The target is an HMG box domain-containing protein from Rhizopus, and the sequence used here may be a single domain of it. The binder is a nanobody of 122 residues, numbered sequentially along its chain rather than by an antibody scheme.

Target sequence: MKTSTRSRSDASKIPRPMNSFMIYRLEKQREIVKECPGANHRDISKIIAKWWKEMSEEEKQSYRTKALMARHEHSQR

Starting nanobody: QVQLQESGGGLVQAGGSLRLSCAASGNISIDDIMGWYRQAPGKEREFVASILGEDITFYADSVKGRFTISRDNAKNTVYLQMNSLKPEDTAVYYCAVTSLRGAYSSGRKTYWGQGTQVTVSS

Structure prediction before any mutation:
């Protein structure tokens, strides 16, 4: 069975899987909006990007694993 | 563990001003969300204001233009400047800290202070 972790799949219309930062950003955006209803989304995005930049490589690894699993799942489609 | 202590509450006439303070100790980061909530007798606790980072602020519609949240990072203290106070602002005001930044959490942890009474007489 041939699989690809980075897809140029025959079904090029399939949406690309999220990278590790996008997974983190979506998670934290949802959490912040729950705590701060009506917050400016541009400001939220700046803070999340700052948090990501300051995270240790060990902390980022859980999101890299999620991205790898999402990429694997995408290549199986 | 985070510990919060509010101060600055009291009795004030309508149109007056008060400044609430909340001193935080323990594992606090500048990137934690600090905020103020209030609960009037017989009502649910409601959001008042919060600050994210150094200067990203959010306000309930009922307090916009009258209340200002700010933060002193050197003292780990958040403030609520309350101007043009109305009798409907009467409540116990609670300080809260919420940590969302962590790499491994979809759950949030919110720490609460004991509350400080604000009473606005007509």

The site is largely helical, running from target Tyr24 to Lys66 and including a loop around Pro37. It mixes acidic and basic side chains with nonpolar ones. Every structure and every effect on binding described here is predicted by computation, not measured. Each design is compared with the parent sequence, meaning the best one so far. Changed residues always belong to the binder. The starting nanobody, which is the first parent, has no reliably modelled binding position.

The first design changes serine 105 to threonine, serine 106 to proline, arginine 108 to leucine and threonine 110 to aspartate, all in CDR3. The modelled interface is essentially unchanged. Pro106 grazes target Lys34, and the other three make no consistent contact.

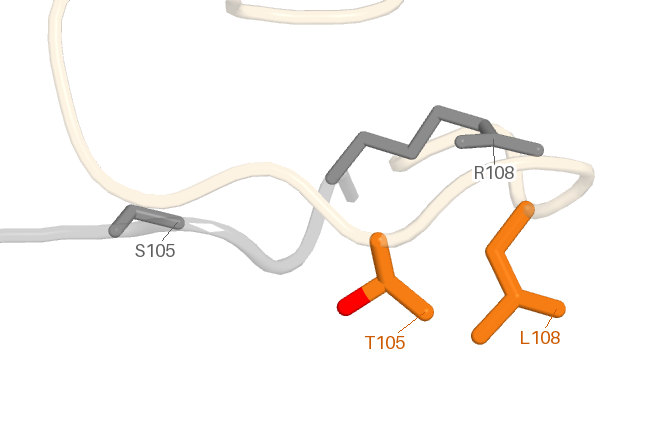
Serine 105 to threonine and arginine 108 to leucine, with the old binder laid onto the new pose, old side chains gray and new ones orange; target residues, blue in close-ups, are too distant to be drawn. Throughout, dashed lines are the polar contacts of just the one model drawn; the text goes by what most predictions agree on, which may be fewer bonds.

Changing glycine 53 to leucine in CDR2 also leaves the modelled interface about level. The binder still has no dependable placement, so no contact can be assigned to the added side chain.

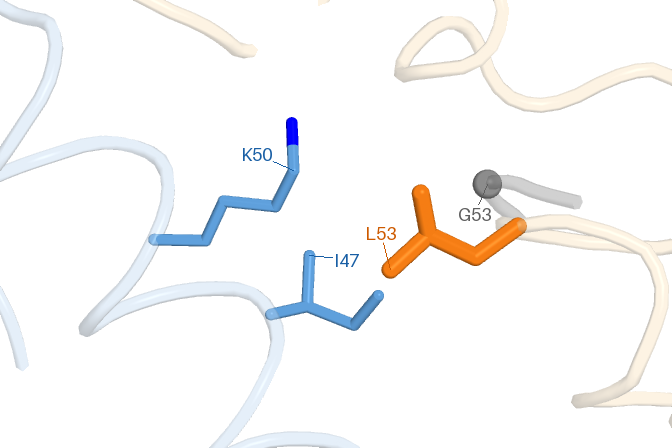
Glycine 53 to leucine, with target Ile47 and Lys50.

With serine 106 to threonine alone, the modelled interface holds steady. The change adds only a methyl group, and the binding position remains uncertain.

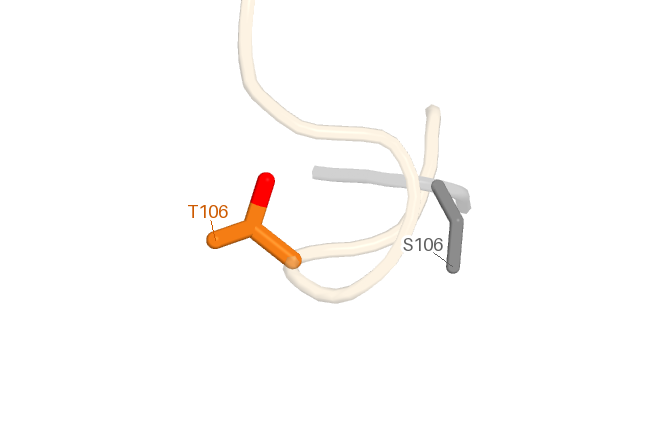
Serine 106 to threonine, with the old binder laid onto the new pose and no target residue close enough to draw.

The next design combines leucine 100 to glutamine, alanine 103 to tyrosine and serine 105 to histidine, and the modelled interface deteriorates. Neither parent nor variant docks reliably, so contacts cannot explain the loss.

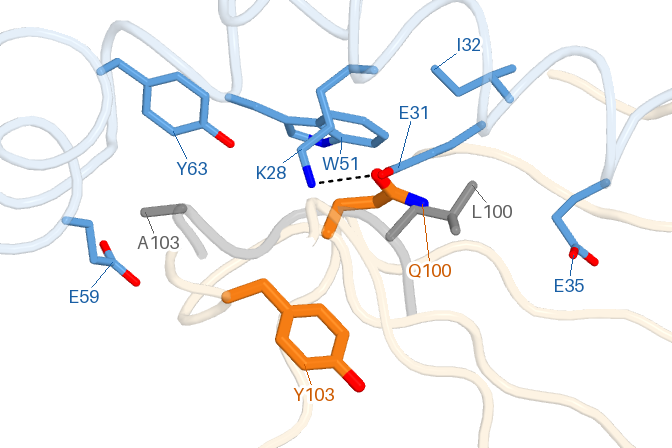
Leucine 100 to glutamine and alanine 103 to tyrosine, with target Lys28, Glu31, Ile32, Glu35, Trp51, Glu59 and Tyr63.

When leucine 52 to aspartate is joined by leucine 100 to histidine, alanine 103 to glycine and serine 106 to alanine, the modelled interface again deteriorates. Two nonpolar side chains become polar, but without a settled pose no single change can be blamed.

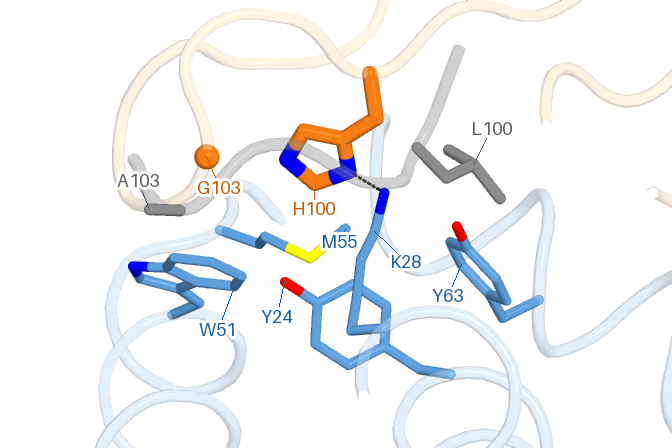
Leucine 100 to histidine and alanine 103 to glycine, with the old binder laid onto the new pose beside target Tyr24, Lys28, Trp51, Met55 and Tyr63.

Glycine 53 to threonine makes no appreciable difference to the modelled interface. Thr53 only brushes target Ile47, and neither side chain tried here offers an advantage over glycine.

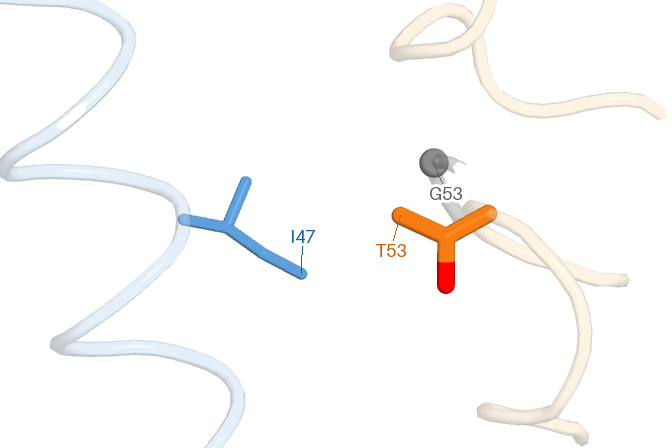
Glycine 53 to threonine, with target Ile47.

With leucine 100 to valine, the modelled interface improves. The binder now takes a defined position, in which Val100 hydrogen-bonds through its backbone to target Lys28 and packs against Glu31 and Trp51. A nonpolar side chain branched close to the backbone may fit here better than leucine, or favor a suitable CDR3 shape. This design becomes the parent sequence.

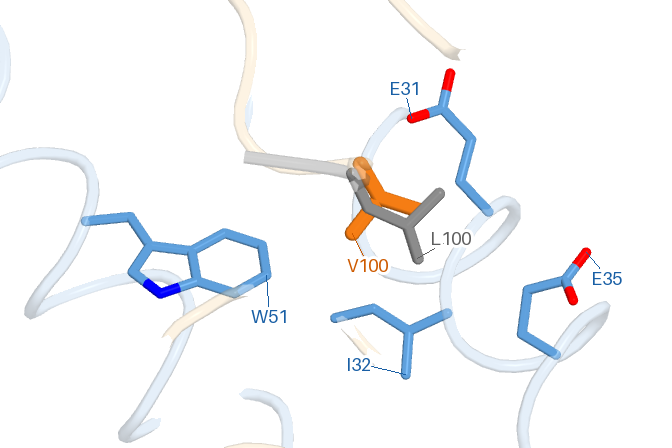
Leucine 100 to valine, with target Glu31, Ile32, Glu35 and Trp51.

Arginine 101 to glutamate follows, and the modelled interface deteriorates sharply. In the parent, Arg101 forms a salt bridge with target Glu54, lies against Trp51 and makes a backbone hydrogen bond to Tyr24, although it sits near the like-charged Lys50. The variant loses its defined position, probably because attraction to Glu54 turns into repulsion.

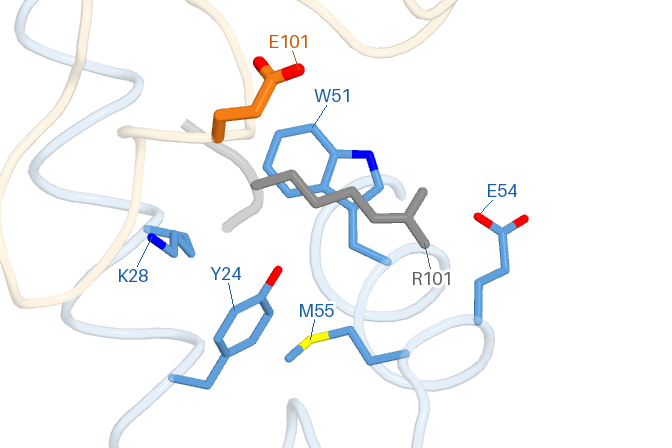
Arginine 101 to glutamate, with the variant laid onto the parent's pose beside target Tyr24, Lys28, Trp51, Glu54 and Met55.

On changing isoleucine 56 to asparagine in CDR2, the modelled interface improves greatly. Ile56 packs against target Asp43 and Ile47, whereas Asn56 hardly reaches them. Elsewhere, binder Tyr104 gains a backbone hydrogen bond to target Glu27, and binder Ile33 loses contact with target Ile32. These shifts do not readily explain so large a gain. Asn56 is carried forward.

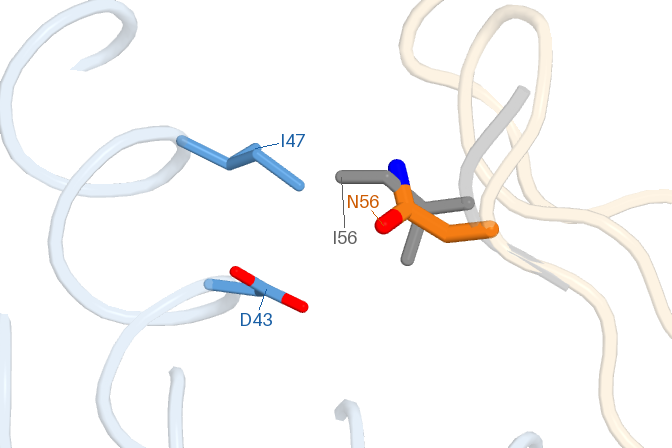
Isoleucine 56 to asparagine, with target Asp43 and Ile47.

The next design changes aspartate 31 to lysine and isoleucine 33 to phenylalanine in CDR1, with threonine 98 to valine and tyrosine 104 to glutamine in CDR3. The modelled interface deteriorates severely, and the binder sits differently. Asp31 has a salt bridge to target Lys50 and a hydrogen bond to Trp51, while Lys31 has no stable contact. Gln104 loses the tyrosine's contacts with target Glu27 and Tyr63, and packing on Glu35 fades with Val98. Phe33 still lies against target Glu35 and Cys36. Charge reversal beside Lys50 is a plausible cause, but it is not tested alone.

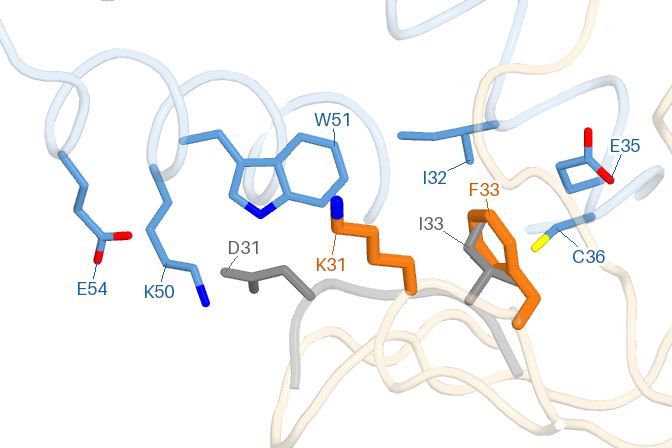
Isoleucine 33 to phenylalanine and aspartate 31 to lysine, with target Ile32, Glu35, Cys36, Lys50, Trp51 and Glu54.

Taken together, arginine 101 to lysine, glycine 102 to leucine and tyrosine 104 to glycine improve the modelled interface. Lys101 keeps the salt bridge to target Glu54 and the contacts with Tyr24 and Trp51, without crowding Lys50. Leu102 retains the backbone hydrogen bond to target Lys28 and adds packing on Met55 and Glu59, while binder Ile33 regains target Ile32. Gly104 gives up the tyrosine's contacts, which are apparently dispensable in this setting. The credit cannot be divided, and all three changes enter the parent sequence.

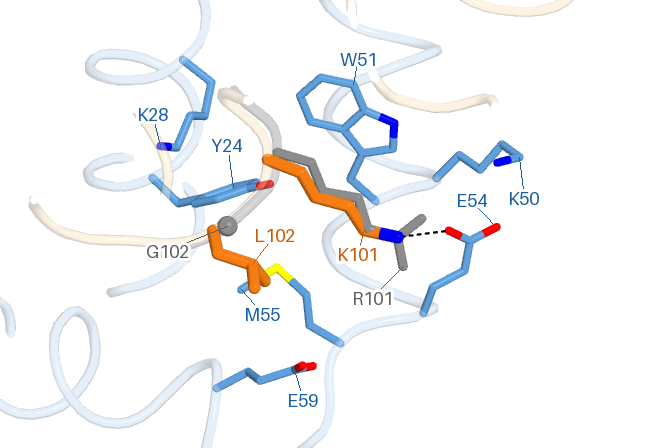
Arginine 101 to lysine and glycine 102 to leucine, with target Tyr24, Lys28, Lys50, Trp51, Glu54, Met55 and Glu59.

After serine 50 to glutamate in CDR2, the modelled interface deteriorates. Ser50 hydrogen-bonds to the backbone of target Glu35, whereas Glu50 merely rests against Cys36. Binder Ile33, Tyr37 and Phe47 also lose their contacts with target Ile32, Glu35 and Pro37, respectively. The longer, acidic side chain probably disturbs a close fit.

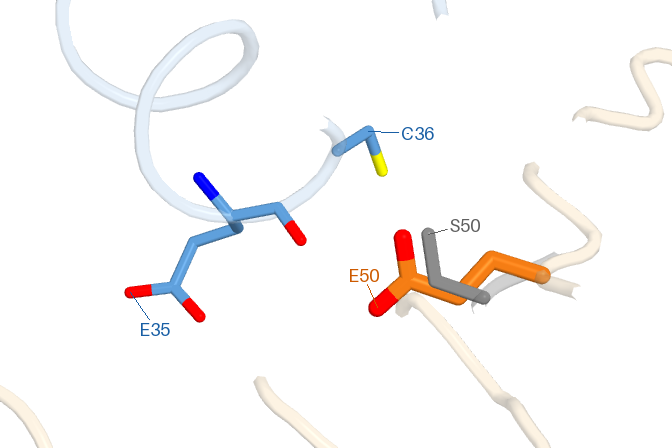
Serine 50 to glutamate, with target Glu35 and Cys36.

Another design pairs asparagine 56 to isoleucine and phenylalanine 58 to serine with valine 100 to isoleucine and arginine 108 to tyrosine. Here the modelled interface improves. Phe58 lies against target Cys36 and Ala39, while the smaller Ser58 hydrogen-bonds to the backbone of Cys36 and Pro37. Ile100 extends the valine's packing to target Lys28 and Ile32. Where Arg108 only skims target Glu31, Tyr108 packs on Glu31 and Glu35 and hydrogen-bonds to the latter. Ile56 restores packing on target Asp43 and Ile47, and binder Ile33 loses target Ile32 again. All four changes are kept, although the earlier result at position 56 leaves open whether its reversion helps or is simply outweighed.

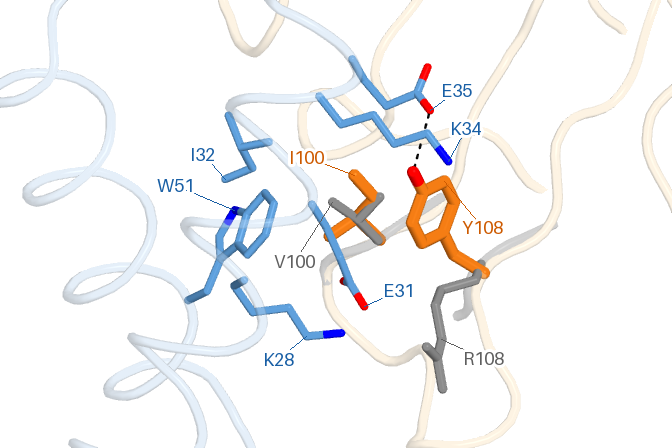
Valine 100 to isoleucine and arginine 108 to tyrosine, with target Lys28, Glu31, Ile32, Lys34, Glu35 and Trp51.

With serine 50 to lysine, isoleucine 56 to proline, alanine 103 to serine and serine 105 to threonine, the modelled interface deteriorates. Lys50 of the binder adds a salt bridge to target Glu35, but binder Tyr37, Phe47 and Ser58 lose contacts with Glu35, Pro37 and the Cys36 backbone. Pro56 trades target Asp43 and Ile47 for Ala39, and binder Asp55 approaches the like-charged Asp43. Ser103 hydrogen-bonds to target Lys28 and Glu31, replacing the alanine's backbone bonds to Lys28 and Tyr63, while position 105 stays marginal. Both long residues tried at position 50 coincide with lost framework contacts, suggesting that size matters there, though the lysine is not tested alone.

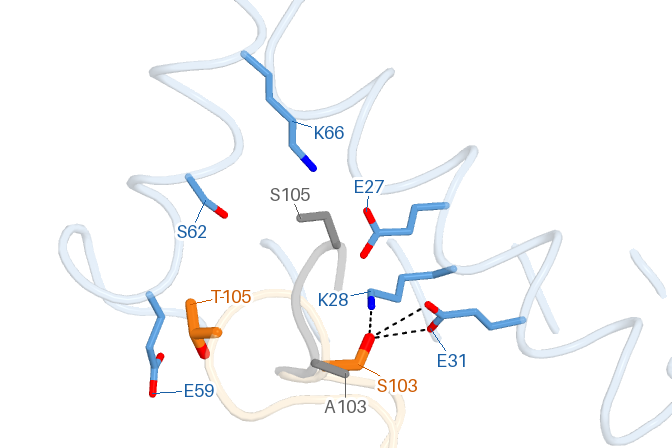
Alanine 103 to serine and serine 105 to threonine, with target Glu27, Lys28, Glu31, Glu59, Ser62 and Lys66.

Aspartate 55 to threonine leaves the modelled interface much as it is. Neither residue engages the target consistently, which probably explains why removing the charge matters little.

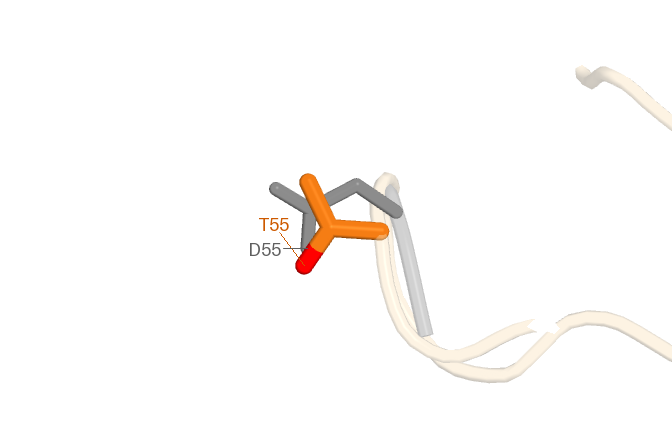
Aspartate 55 to threonine, with no target residue close enough to draw.

The modelled interface deteriorates with serine 58 to tyrosine. Like the earlier phenylalanine, Tyr58 packs on target Cys36 and Ala39 and lacks the serine's hydrogen bonds to the loop backbone. Binder Tyr37 and Ser50 also lose their bonds to target Glu35. This loop appears better served by a small hydroxyl-bearing residue than by a ring.

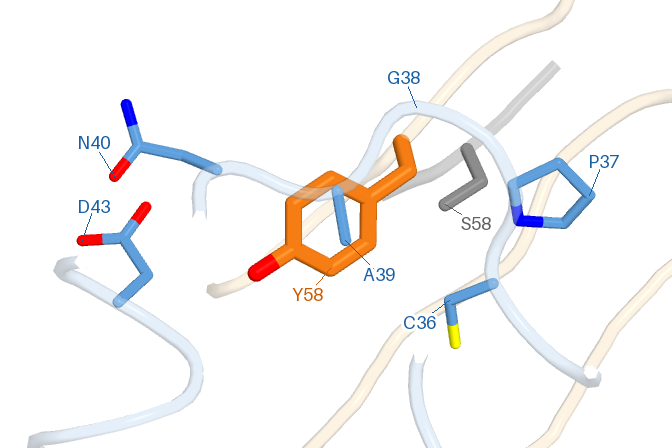
Serine 58 to tyrosine, with target Cys36, Pro37, Gly38, Ala39, Asn40 and Asp43.

For threonine 57 to isoleucine, the modelled interface stays about the same. Thr57 has only a glancing contact with target Ala39 and Ile57 has no lasting one, so little seems to be at stake.

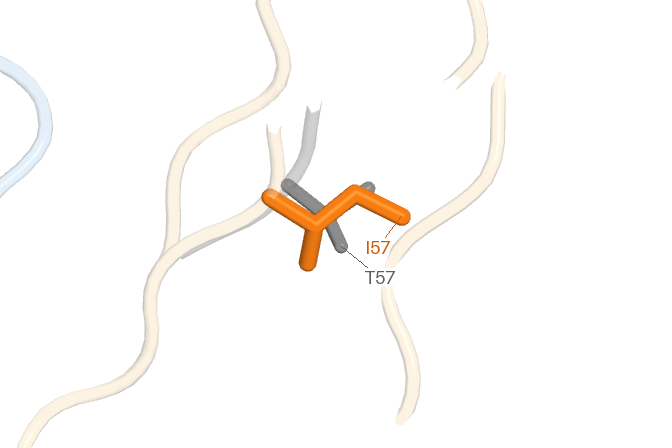
Threonine 57 to isoleucine, with no target residue close enough to draw.

The best design overall is the one that introduces Ser58, Ile100 and Tyr108 while retaining Lys101, Leu102 and Gly104. Position 56 is back to its original isoleucine. The modelled interface is greatly improved over the start and is predicted with confidence.

Final nanobody: QVQLQESGGGLVQAGGSLRLSCAASGNISIDDIMGWYRQAPGKEREFVASILGEDITSYADSVKGRFTISRDNAKNTVYLQMNSLKPEDTAVYYCAVTSIKLAGSSGYKTYWGQGTQVTVSS

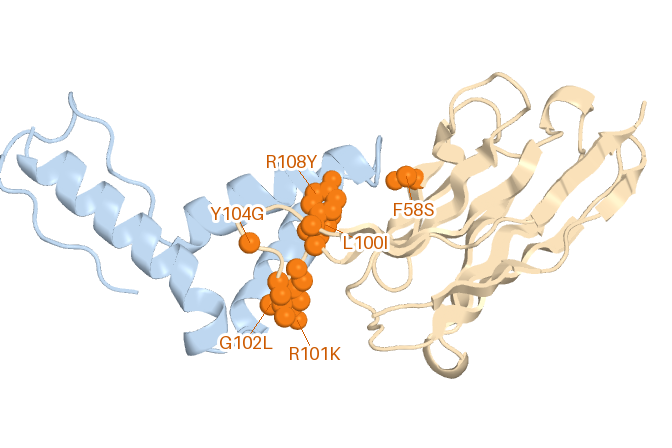
The final complex, with the target pale blue, the binder pale orange and the side chains that differ from the start as orange spheres.

The predictions favor a binder whose CDR3 covers the helical surface around target Trp51. Position 100 suits valine or isoleucine, with isoleucine also reaching target Ile32, and position 101 suits a positive side chain facing Glu54. Binder Asp31 pairs with target Lys50, Leu52 covers Ile32, Ile47 and Trp51, and Leu102 lies on Met55 and Glu59. The backbones of residues 100, 101 and 103 add hydrogen bonds to target Tyr24, Lys28 and Tyr63.

Around target Glu35 to Pro37, the predictions favor small serines at binder positions 50 and 58 that bond to the target backbone. Binder Tyr37 and Tyr108 hydrogen-bond to Glu35, while Ile33, Phe47 and Thr98 supply packing. The changes to avoid are an acid at 101, glutamate at 50 and tyrosine at 58 and, less certainly, lysine at 31 or 50. The preference at position 56 remains unresolved, and the single changes tried at 53, 55, 57 and 106 offer no predicted gain.